# A nanobody against a DUF1697 protein from Micrococcales

An asparagine in a loop between a valine and a serine was the most distinctive feature of this site, touched in the starting model by both CDR1 and CDR3 of the binder. It belonged to the target, a DUF1697 domain-containing protein from Micrococcales, and the binder was a nanobody of 124 residues. All structures and binding effects described here were predicted by computation, not measured.

Target sequence: MTAYVALLFAVNVGGRSVPSTALRALSAELGFAGGRTVVNSGNLVVAAGSSGATSADDVGRLVRAGVAERFGVDATVAVLATERLAEVLEANPFTGTARETPARVQVLVGERDVDADGVARLAAEHAGPEEIAAAQGVLYVTYPDGIGRSRLTTTALARAAGTPVTGRNWNTVTRLLATAREVEAPGS

Starting nanobody: QVQLVESGGGLVQAGGSLRLSCAASERTFSDYNMGWFRQAPGKEREFVAAINWNGDDTDYADSVKGRFTISRDNNKNTISLQMNSLKPEDTAVYYCAAFDADVLHYTESAVEHWGQGTQVTVSS

Folding the sequences together gives this model.
């Protein structure tokens, strides 16, 4: 069976709350199987189960609607099947940073593929120490001085990408892929 | 719901040390990045230090770097702030804070849960 990773945008900020325990319960109500969450940044891993979902897009629509109904939060949701997430991790151009300081690498994902030309233009124009690249329809950004000191905003990244994006650090995405593979394993 | 309770505040002479502790009430503590803020009388609350959920990355305000050390023990659901070489300027209420595991900027508006605060007073 195929697992899907659903990434909720901008939850648990500014007084909006989507607790992980409630998100897991919602997944079961929607008919998904094997629902798990990873950390507190709005990451749900499911198999289609009895939900009627037949694609990542179906998962996204069902999760977005359920989150709005249960929590009163209209959150954009990006969804990656396990194999797609594996391809994204393999394409990371910043492997040294990912190995040595994984918290300082972010993968940013949109509902649609990012505009590779827009990202390349931002990367060429950016004066700060952050490294920026696009591959496999997503963004990769390093934060060599730490995430709290960066002037590179999510707004600037979304503008370059041509779509809203949500970021997860390398520790989170690695755990997401491992969790998705566990959900796909026999007996899950 | 995460509840955060600080301890270890008090009165200390300049040059001295204190260790603050923050205990969390929930077993999901290890899902959060954690940190400390402080607020001096008449000033805005400011970032002091943060540590990510698995403990492999830390960040510090420039004013405390080299003097303060943040650490966490996920088995005990605690974080600590070791404060050395204290100065009168460090006098403040210190607040424990919980963040999204993928937080990009450790700002006050990014905090999901606050502790009640503990007073630290550094005398000349």
């Amino acid at each position: 069976m195929t697992a899907y990773v659903a990434l909720l945008f901008a939850v648990n900020v500014g007084g909006r709350s989507v607790p992980s325990t409630a998100l897991r319960a919602l997944s079961a109500e929607l008919g998904f199987a094997g629902g798990r969450t990873v950390v507190n940044s709005g990451n749900l891993v499911v198999a289609a189960g009895s939900s009627g979902a037949t694609s990542a897009d179906d998962v996204g629509r069902l999760v977005r609607a359920g989150v709005a109904e249960r929590f009163g939060v209209d959150a954009t949701v990006a969804v990656l099947a396990t194999e797609r997430l594996a391809e994204v991790l393999e394409a990371n151009p910043f492997t040294g940073t990912a190995r040595e300081t994984p918290a300082r690498v972010q993968v940013l994902v949109g509902e649609r593929d990012v505009d590779a030309d827009g990202v390349a233009r931002l990367a060429a124009e950016h004066a700060g120490p952050e490294e920026i690249a696009a591959a496999q329809g997503v963004l990769y950004v390093t934060y060599p001085d730490g995430i709290g000191r960066s002037r590179l905003t999510t707004t600037a990244l979304a503008r370059a990408a041509g779509t809203p994006v949500t970021g997860r650090n390398w520790n989170t995405v690695t755990r997401l892929l491992a969790t998705a593979r566990e959900v796909e394993a026999p007996g899950s | 719901q995460v509840q955060l309770v600080e301890s270890g505040g008090g009165l200390v002479q300049a040059g001295g040390s204190l260790r603050l502790s923050c205990a969390a009430s929930e077993r999901t503590f290890s899902d959060y990045n954690m940190g400390w803020f402080r607020q001096a009388p008449g000033k805005e609350r400011e970032f002091v230090a943060a540590i990510n959920w698995n403990g492999d990355d830390t960040d510090y305000a420039d004013s405390v770097k080299g003097r303060f050390t943040i650490s966490r023990d996920n088995n005990k659901n605690t974080i600590s702030l070791q404060m050395n070489s204290l100065k009168p300027e460090d006098t403040a209420v210190y607040y424990c804070a919980a963040f999204d595991a993928d937080v990009l900027h450790y700002t006050e508006s990014a905090v999901e849960h606050w502790g009640q605060g503990t007073q630290v007073t550094v005398s000349s």

Residues were numbered sequentially along each chain, with no antibody numbering scheme. Every mutation was made in the binder, and each mutant was built on and compared with the current lead, initially the starting nanobody.

## The N40 loop and its neighbours

Y32L changed a CDR1 tyrosine that rested against that asparagine, the target's N40. In our computational screen, it was predicted to weaken binding, and it was dropped. Leucine still touched N40 and the binder's Y106 gained contact with target G148, but the binder's E112 left target N12. A flat aromatic ring may have suited the asparagine better than a branched aliphatic group.

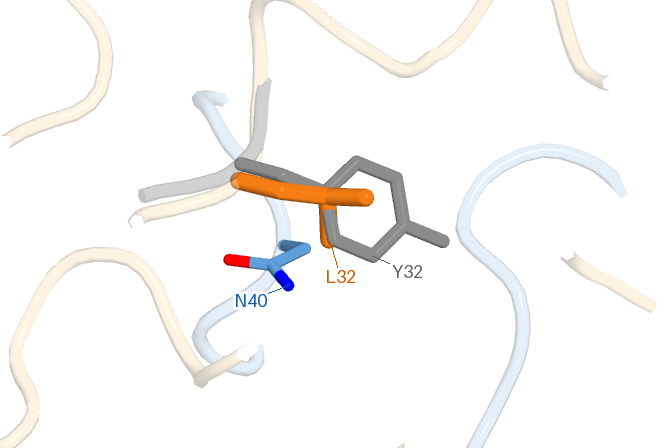
Y32L beside target N40, with the old side chain in gray, the new one in orange and the target in blue. Here and below, any dashes link polar atoms that lie close in one sampled model; a bond that most other predictions lack is treated as absent in the text.

E112N replaced a CDR3 glutamate that lay against target N12. Relative to the current lead, predicted binding stayed about the same, and the lead was kept. The shorter asparagine gave up N12 and only grazed N40, suggesting that neither the charge nor the N12 contact contributed much.

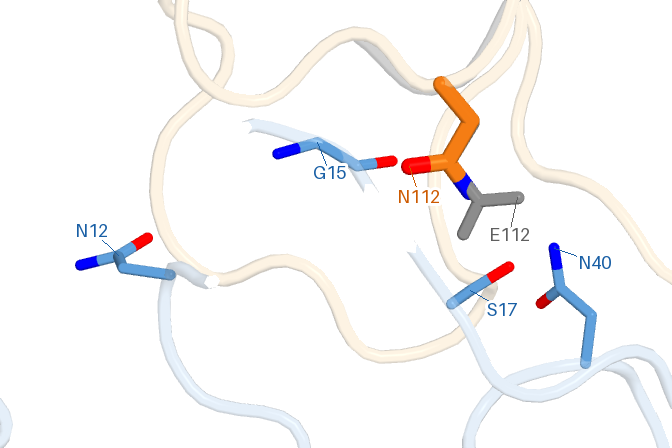
E112N with target N12, G15, S17 and N40.

D100N altered a CDR3 aspartate that touched target S41. With this mutation the computed affinity rose, and the mutant became the current lead. N100 kept S41, reached target V13 and hydrogen-bonded to the backbone of target V11. An amide can donate a hydrogen bond to a backbone carbonyl, which a charged carboxylate cannot, and this probably explained the gain. Elsewhere, the binder's N54 gained a hydrogen bond to N171, its A101 lost a backbone bond to N169, and its H105 lost contact with I147 and S150.

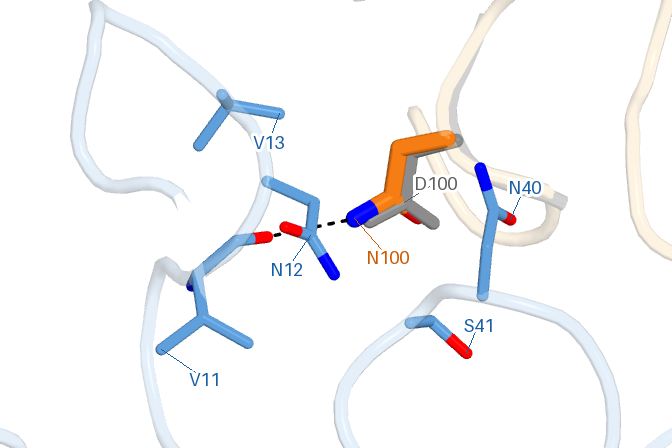
D100N among target V11, N12, V13, N40 and S41.

F99D changed a CDR3 phenylalanine whose backbone hydrogen-bonded to target N40. In the model, it appeared to leave the binder far worse at binding, and it was discarded. The mutant could not be placed reliably on the target. A backbone bond alone did not explain such dependence on the side chain, so the ring may have supported the shape of CDR3 from within the nanobody.

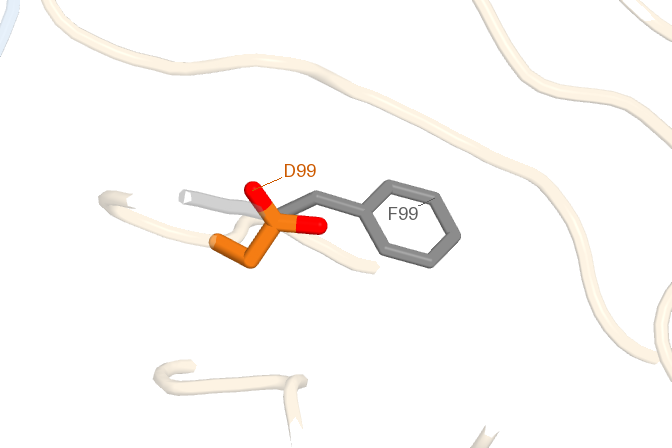
F99D, with no target residue near enough to be drawn.

D31V replaced a CDR1 aspartate that, in the current lead, touched target V39 and shared a backbone hydrogen bond with N40. The mutation was predicted to weaken binding severely and was not kept. No trustworthy complex emerged. Although valine might seem a natural partner for V39, its branching close to the main chain could have disturbed the CDR1 conformation that met N40.

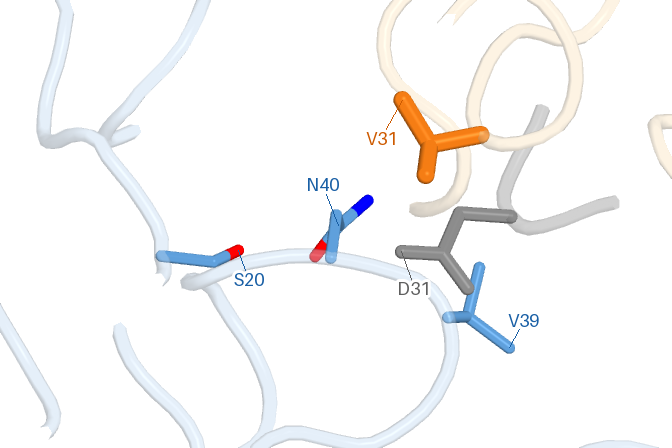
D31V near target S20, V39 and N40.

## The R149 loop and the CDR3 surface

D59T changed a CDR2 aspartate that formed a salt bridge with target R149. Against the current lead, modelled binding improved, and D59T/D100N became the new lead. Threonine gave up the salt bridge and only brushed target I147, while the binder's H105 gained contact with G148. These contacts did not clearly explain the gain. The binder's framework residue D62 also paired with R149, so another acid may have been redundant and costly to strip of water.

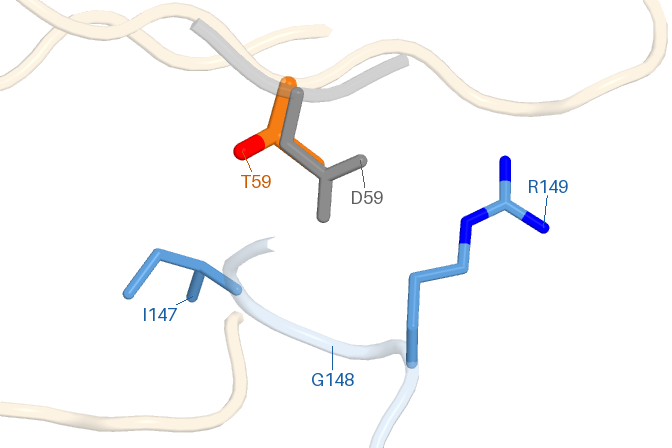
D59T beside target I147, G148 and R149.

E112L revisited the CDR3 glutamate, which now touched target N12 and hydrogen-bonded to N40. With leucine there, the predicted affinity held roughly steady, and the lead was unchanged. L112 made only glancing contact with N12, V13 and N40. The binder's H105 regained S150, its S109 lost a backbone bond to G14, and its K65 moved away from the like-charged R149. With acid, amide and hydrocarbon all performing similarly, position 112 seemed peripheral.

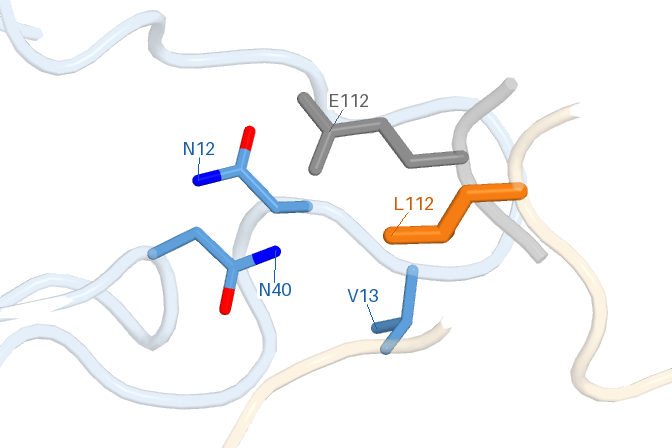
E112L with target N12, V13 and N40.

N100E replaced the CDR3 asparagine that bonded to the target's V11 backbone and touched V13 and S41. The modelled binder appeared far worse at binding, and asparagine was retained. The mutant had no dependable position on the target. Glutamate removed the hydrogen-bond donor, restored a negative charge and added length, probably a poor combination so close to the target's main chain.

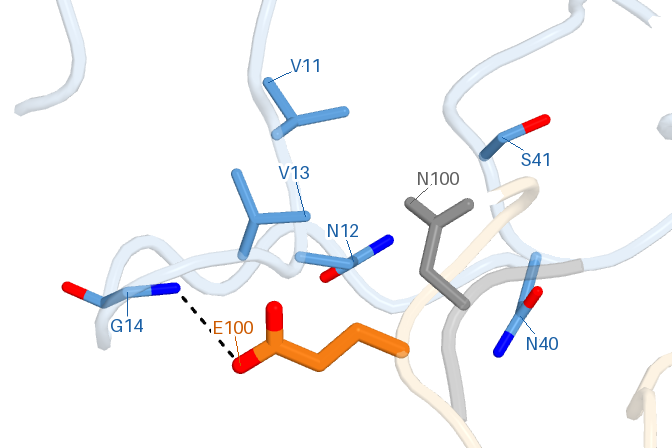
N100E among target V11, N12, V13, G14, N40 and S41.

A101F changed a CDR3 alanine that sat against target V39 and bonded through its backbone to N40. Our screen predicted much weaker binding, and the mutant was set aside. Its binding mode was left unresolved. The alanine's backbone lay close to the target, and there was probably no room for a ring without pushing the two apart.

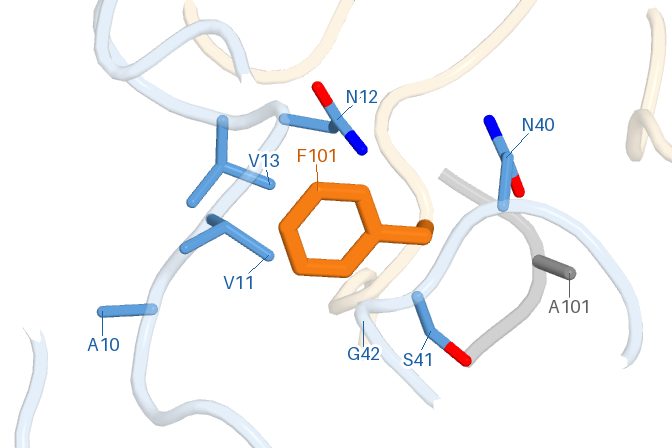
A101F laid onto the earlier design's pose, with target A10, V11, N12, V13, N40, S41 and G42.

S109K replaced a CDR3 serine that shared a backbone-to-backbone hydrogen bond with target G14. Compared with the current lead, computed binding was essentially unchanged, and the mutation was not adopted. Lysine kept the same bond and added no contacts. Its long, charged side chain presumably pointed into solvent.

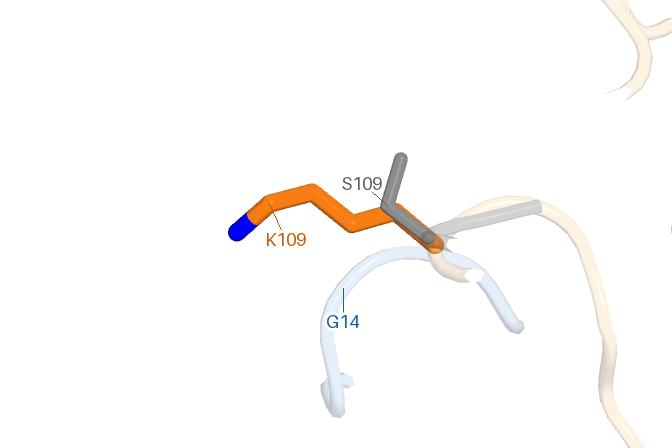
S109K next to target G14.

L104Y altered a CDR3 leucine that nestled against target Q106 and Y143, with a backbone bond to G148. The predicted affinity fell sharply, and leucine stayed. Tyrosine kept the G148 bond, touched Q106 and I147, and even hydrogen-bonded to Q106, but it lost Y143. The binder's D102 also lost hydrogen bonds to Q106 and N169, and its Y106 left I147. The larger ring seemed to gain its own bond by displacing neighbours that mattered more.

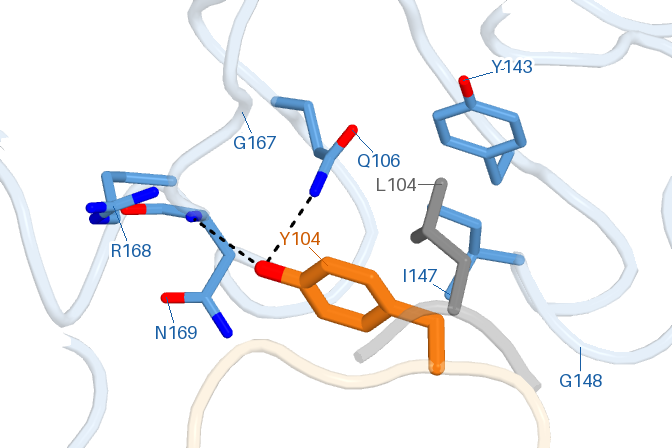
L104Y among target Q106, Y143, I147, G148, G167, R168 and N169.

## CDR2 against R104 and N171

D57S changed a CDR2 aspartate that touched target A103 and formed a salt bridge with R104. In the model, the binder appeared far worse at binding, so the mutation was dropped. No convincing arrangement of the complex was found. Serine, shorter and neutral, could not replace the charge pair. Unlike R149, R104 had no other acidic partner on the binder, which may explain why this aspartate mattered and D59 did not.

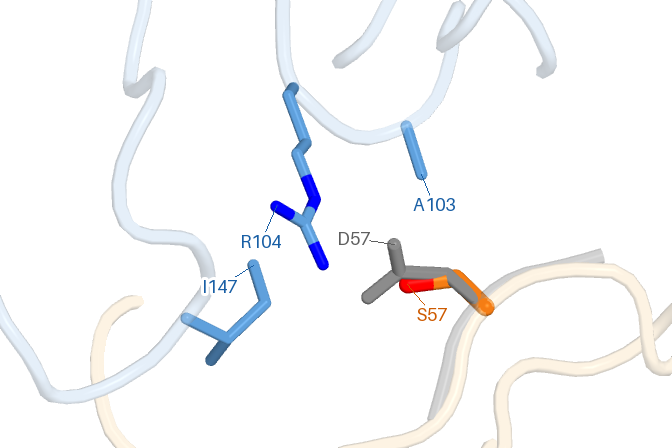
D57S laid onto the earlier design's pose, with target A103, R104 and I147.

N54V replaced a CDR2 asparagine that hydrogen-bonded to N171, in a target helix. The mutation was predicted to strengthen binding, and N54V/D59T/D100N became the current lead. Valine lay against N171 without a hydrogen bond, and the binder's D56 also lost its bond to that residue. Meanwhile the binder's A101 recovered its backbone bond to N169, and its K65 moved clear of R149. A close fit at N171 may have been worth more than polar bonds that competed with water, though the shifts elsewhere could also have contributed.

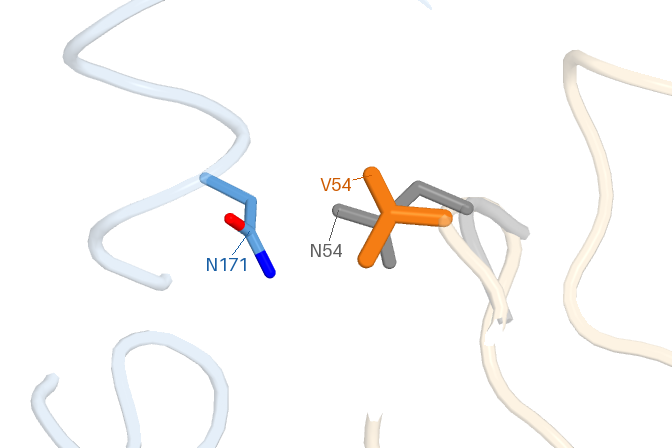
N54V against target N171.

## The CDR3 core and the helix beside it

D102Q changed the CDR3 aspartate at the centre of a polar network. It hydrogen-bonded to target S41, N169 and T172, also engaged the N169 backbone, lay against R168 and used its own backbone to bind Q106. Relative to the current lead, predicted binding deteriorated greatly, and the mutant was discarded. It could not be docked with any certainty. A short carboxylate suited this cluster of hydrogen-bond donors, and the longer, neutral glutamine probably could not reproduce its geometry.

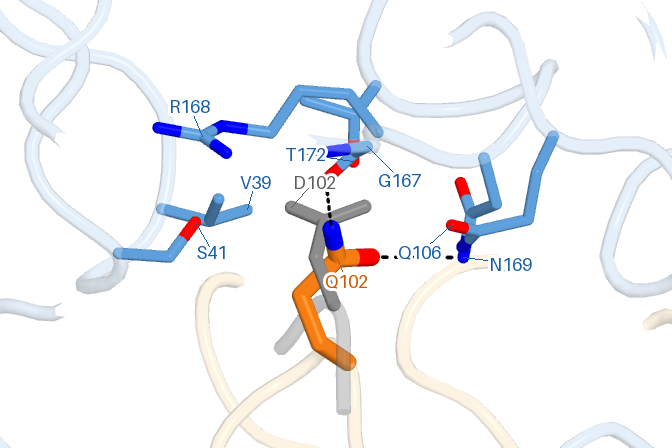
D102Q among target V39, S41, Q106, G167, R168, N169 and T172.

A101I returned to the CDR3 alanine beside target V39, whose backbone now bonded to both N40 and N169. The computed affinity dropped steeply, and alanine was kept. Again the model gave no reliable complex. Since an aliphatic replacement fared as poorly as an aromatic one, bulk was the likely problem.

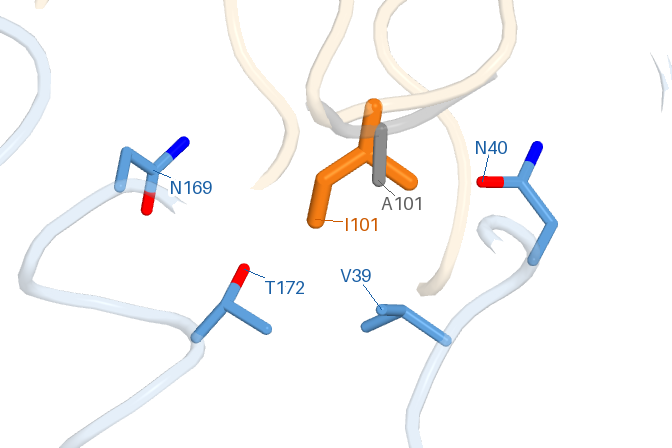
A101I with target V39, N40, N169 and T172.

N100D put the original aspartate back in place of the asparagine that contacted target V11, V13 and S41. In this model, the binder appeared worse at binding, and the lead stood. Aspartate touched only S41, and the binder's S109 lost its backbone bond to G14. The reversal agreed with the earlier mutants here, supporting the inference that this spot favored a neutral donor over an acid.

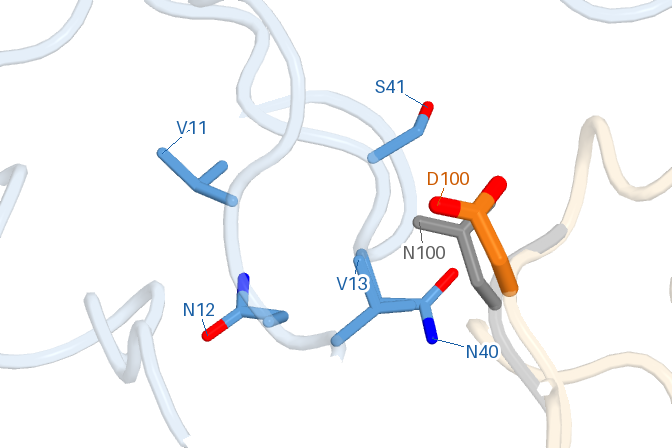
N100D among target V11, N12, V13, N40 and S41.

S109T changed the CDR3 serine whose backbone bonded to target G14. Our screen predicted binding to remain about the same, and serine was left in place. Threonine preserved the bond, as lysine had, so the contact seemed to depend little on the side chain.

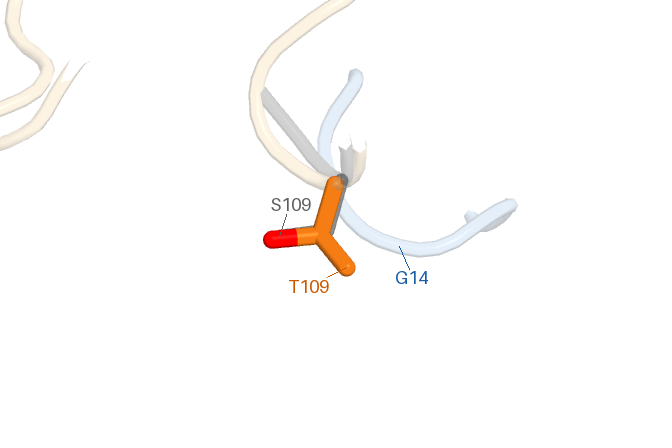
S109T next to target G14.

W53I replaced a CDR2 tryptophan that spanned target V39 and the helix residues N171 and R175. Against the current lead, modelled binding deteriorated markedly, and the mutation was not carried forward. Isoleucine reached only V39, and the binder's K65 again lay near R149. The broad indole probably bridged loop and helix in a way that a smaller hydrophobic side chain could not.

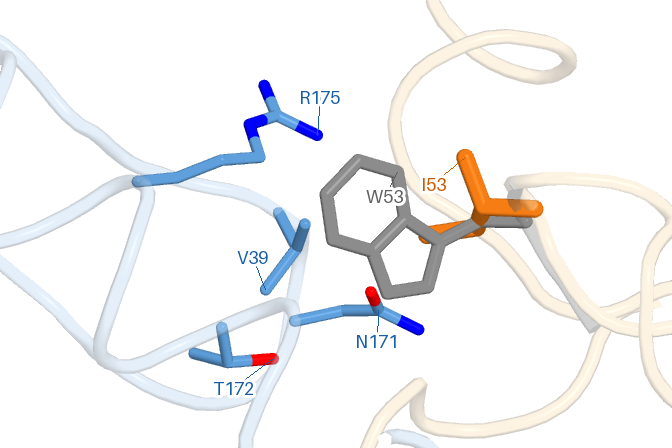
W53I with target V39, N171, T172 and R175.

## The assembled interface

The best design was N54V/D59T/D100N. It was predicted to bind far better than the starting nanobody, and its interface was modelled with confidence.

Final sequence: QVQLVESGGGLVQAGGSLRLSCAASERTFSDYNMGWFRQAPGKEREFVAAINWVGDDTTYADSVKGRFTISRDNNKNTISLQMNSLKPEDTAVYYCAAFNADVLHYTESAVEHWGQGTQVTVSS

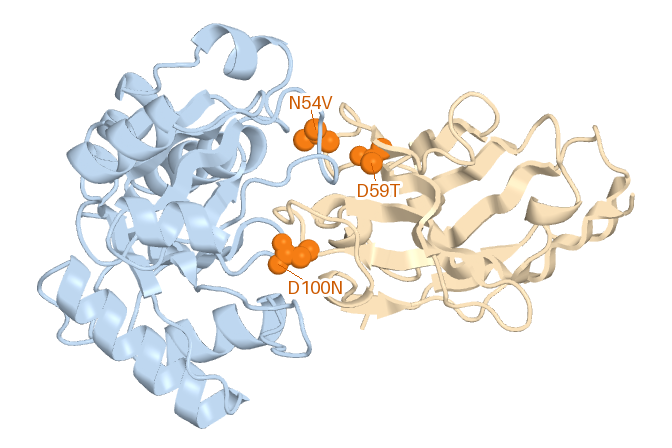
The whole final complex, with the target in pale blue, the binder in pale orange and the side chains that differ from the start as orange spheres.

The predictions favored a closely fitted CDR3 core. That meant a neutral amide at binder position 100 for the target's V11 backbone, a small alanine at 101 beside V39, an aspartate at 102 among S41, N169 and T172, and a leucine at 104 against Q106 and Y143. They also favored keeping the binder's F99, along with D31 and Y32 beside the target's N40 loop.

In CDR2, the predictions favored tryptophan at 53 to span target V39, N171 and R175, valine at 54 against N171, and an acid at 57 for R104. Neutral threonine was preferred at 59, with the binder's D62 left to pair with R149. Binder positions 109 and 112 tolerated every replacement tried, without gain. The changes to avoid, by these predictions, were an acid at 99 or 100, extra bulk at 101 or 104, a longer neutral residue at 102, loss of the charge at 57, and aliphatic replacements at 31, 32 or 53.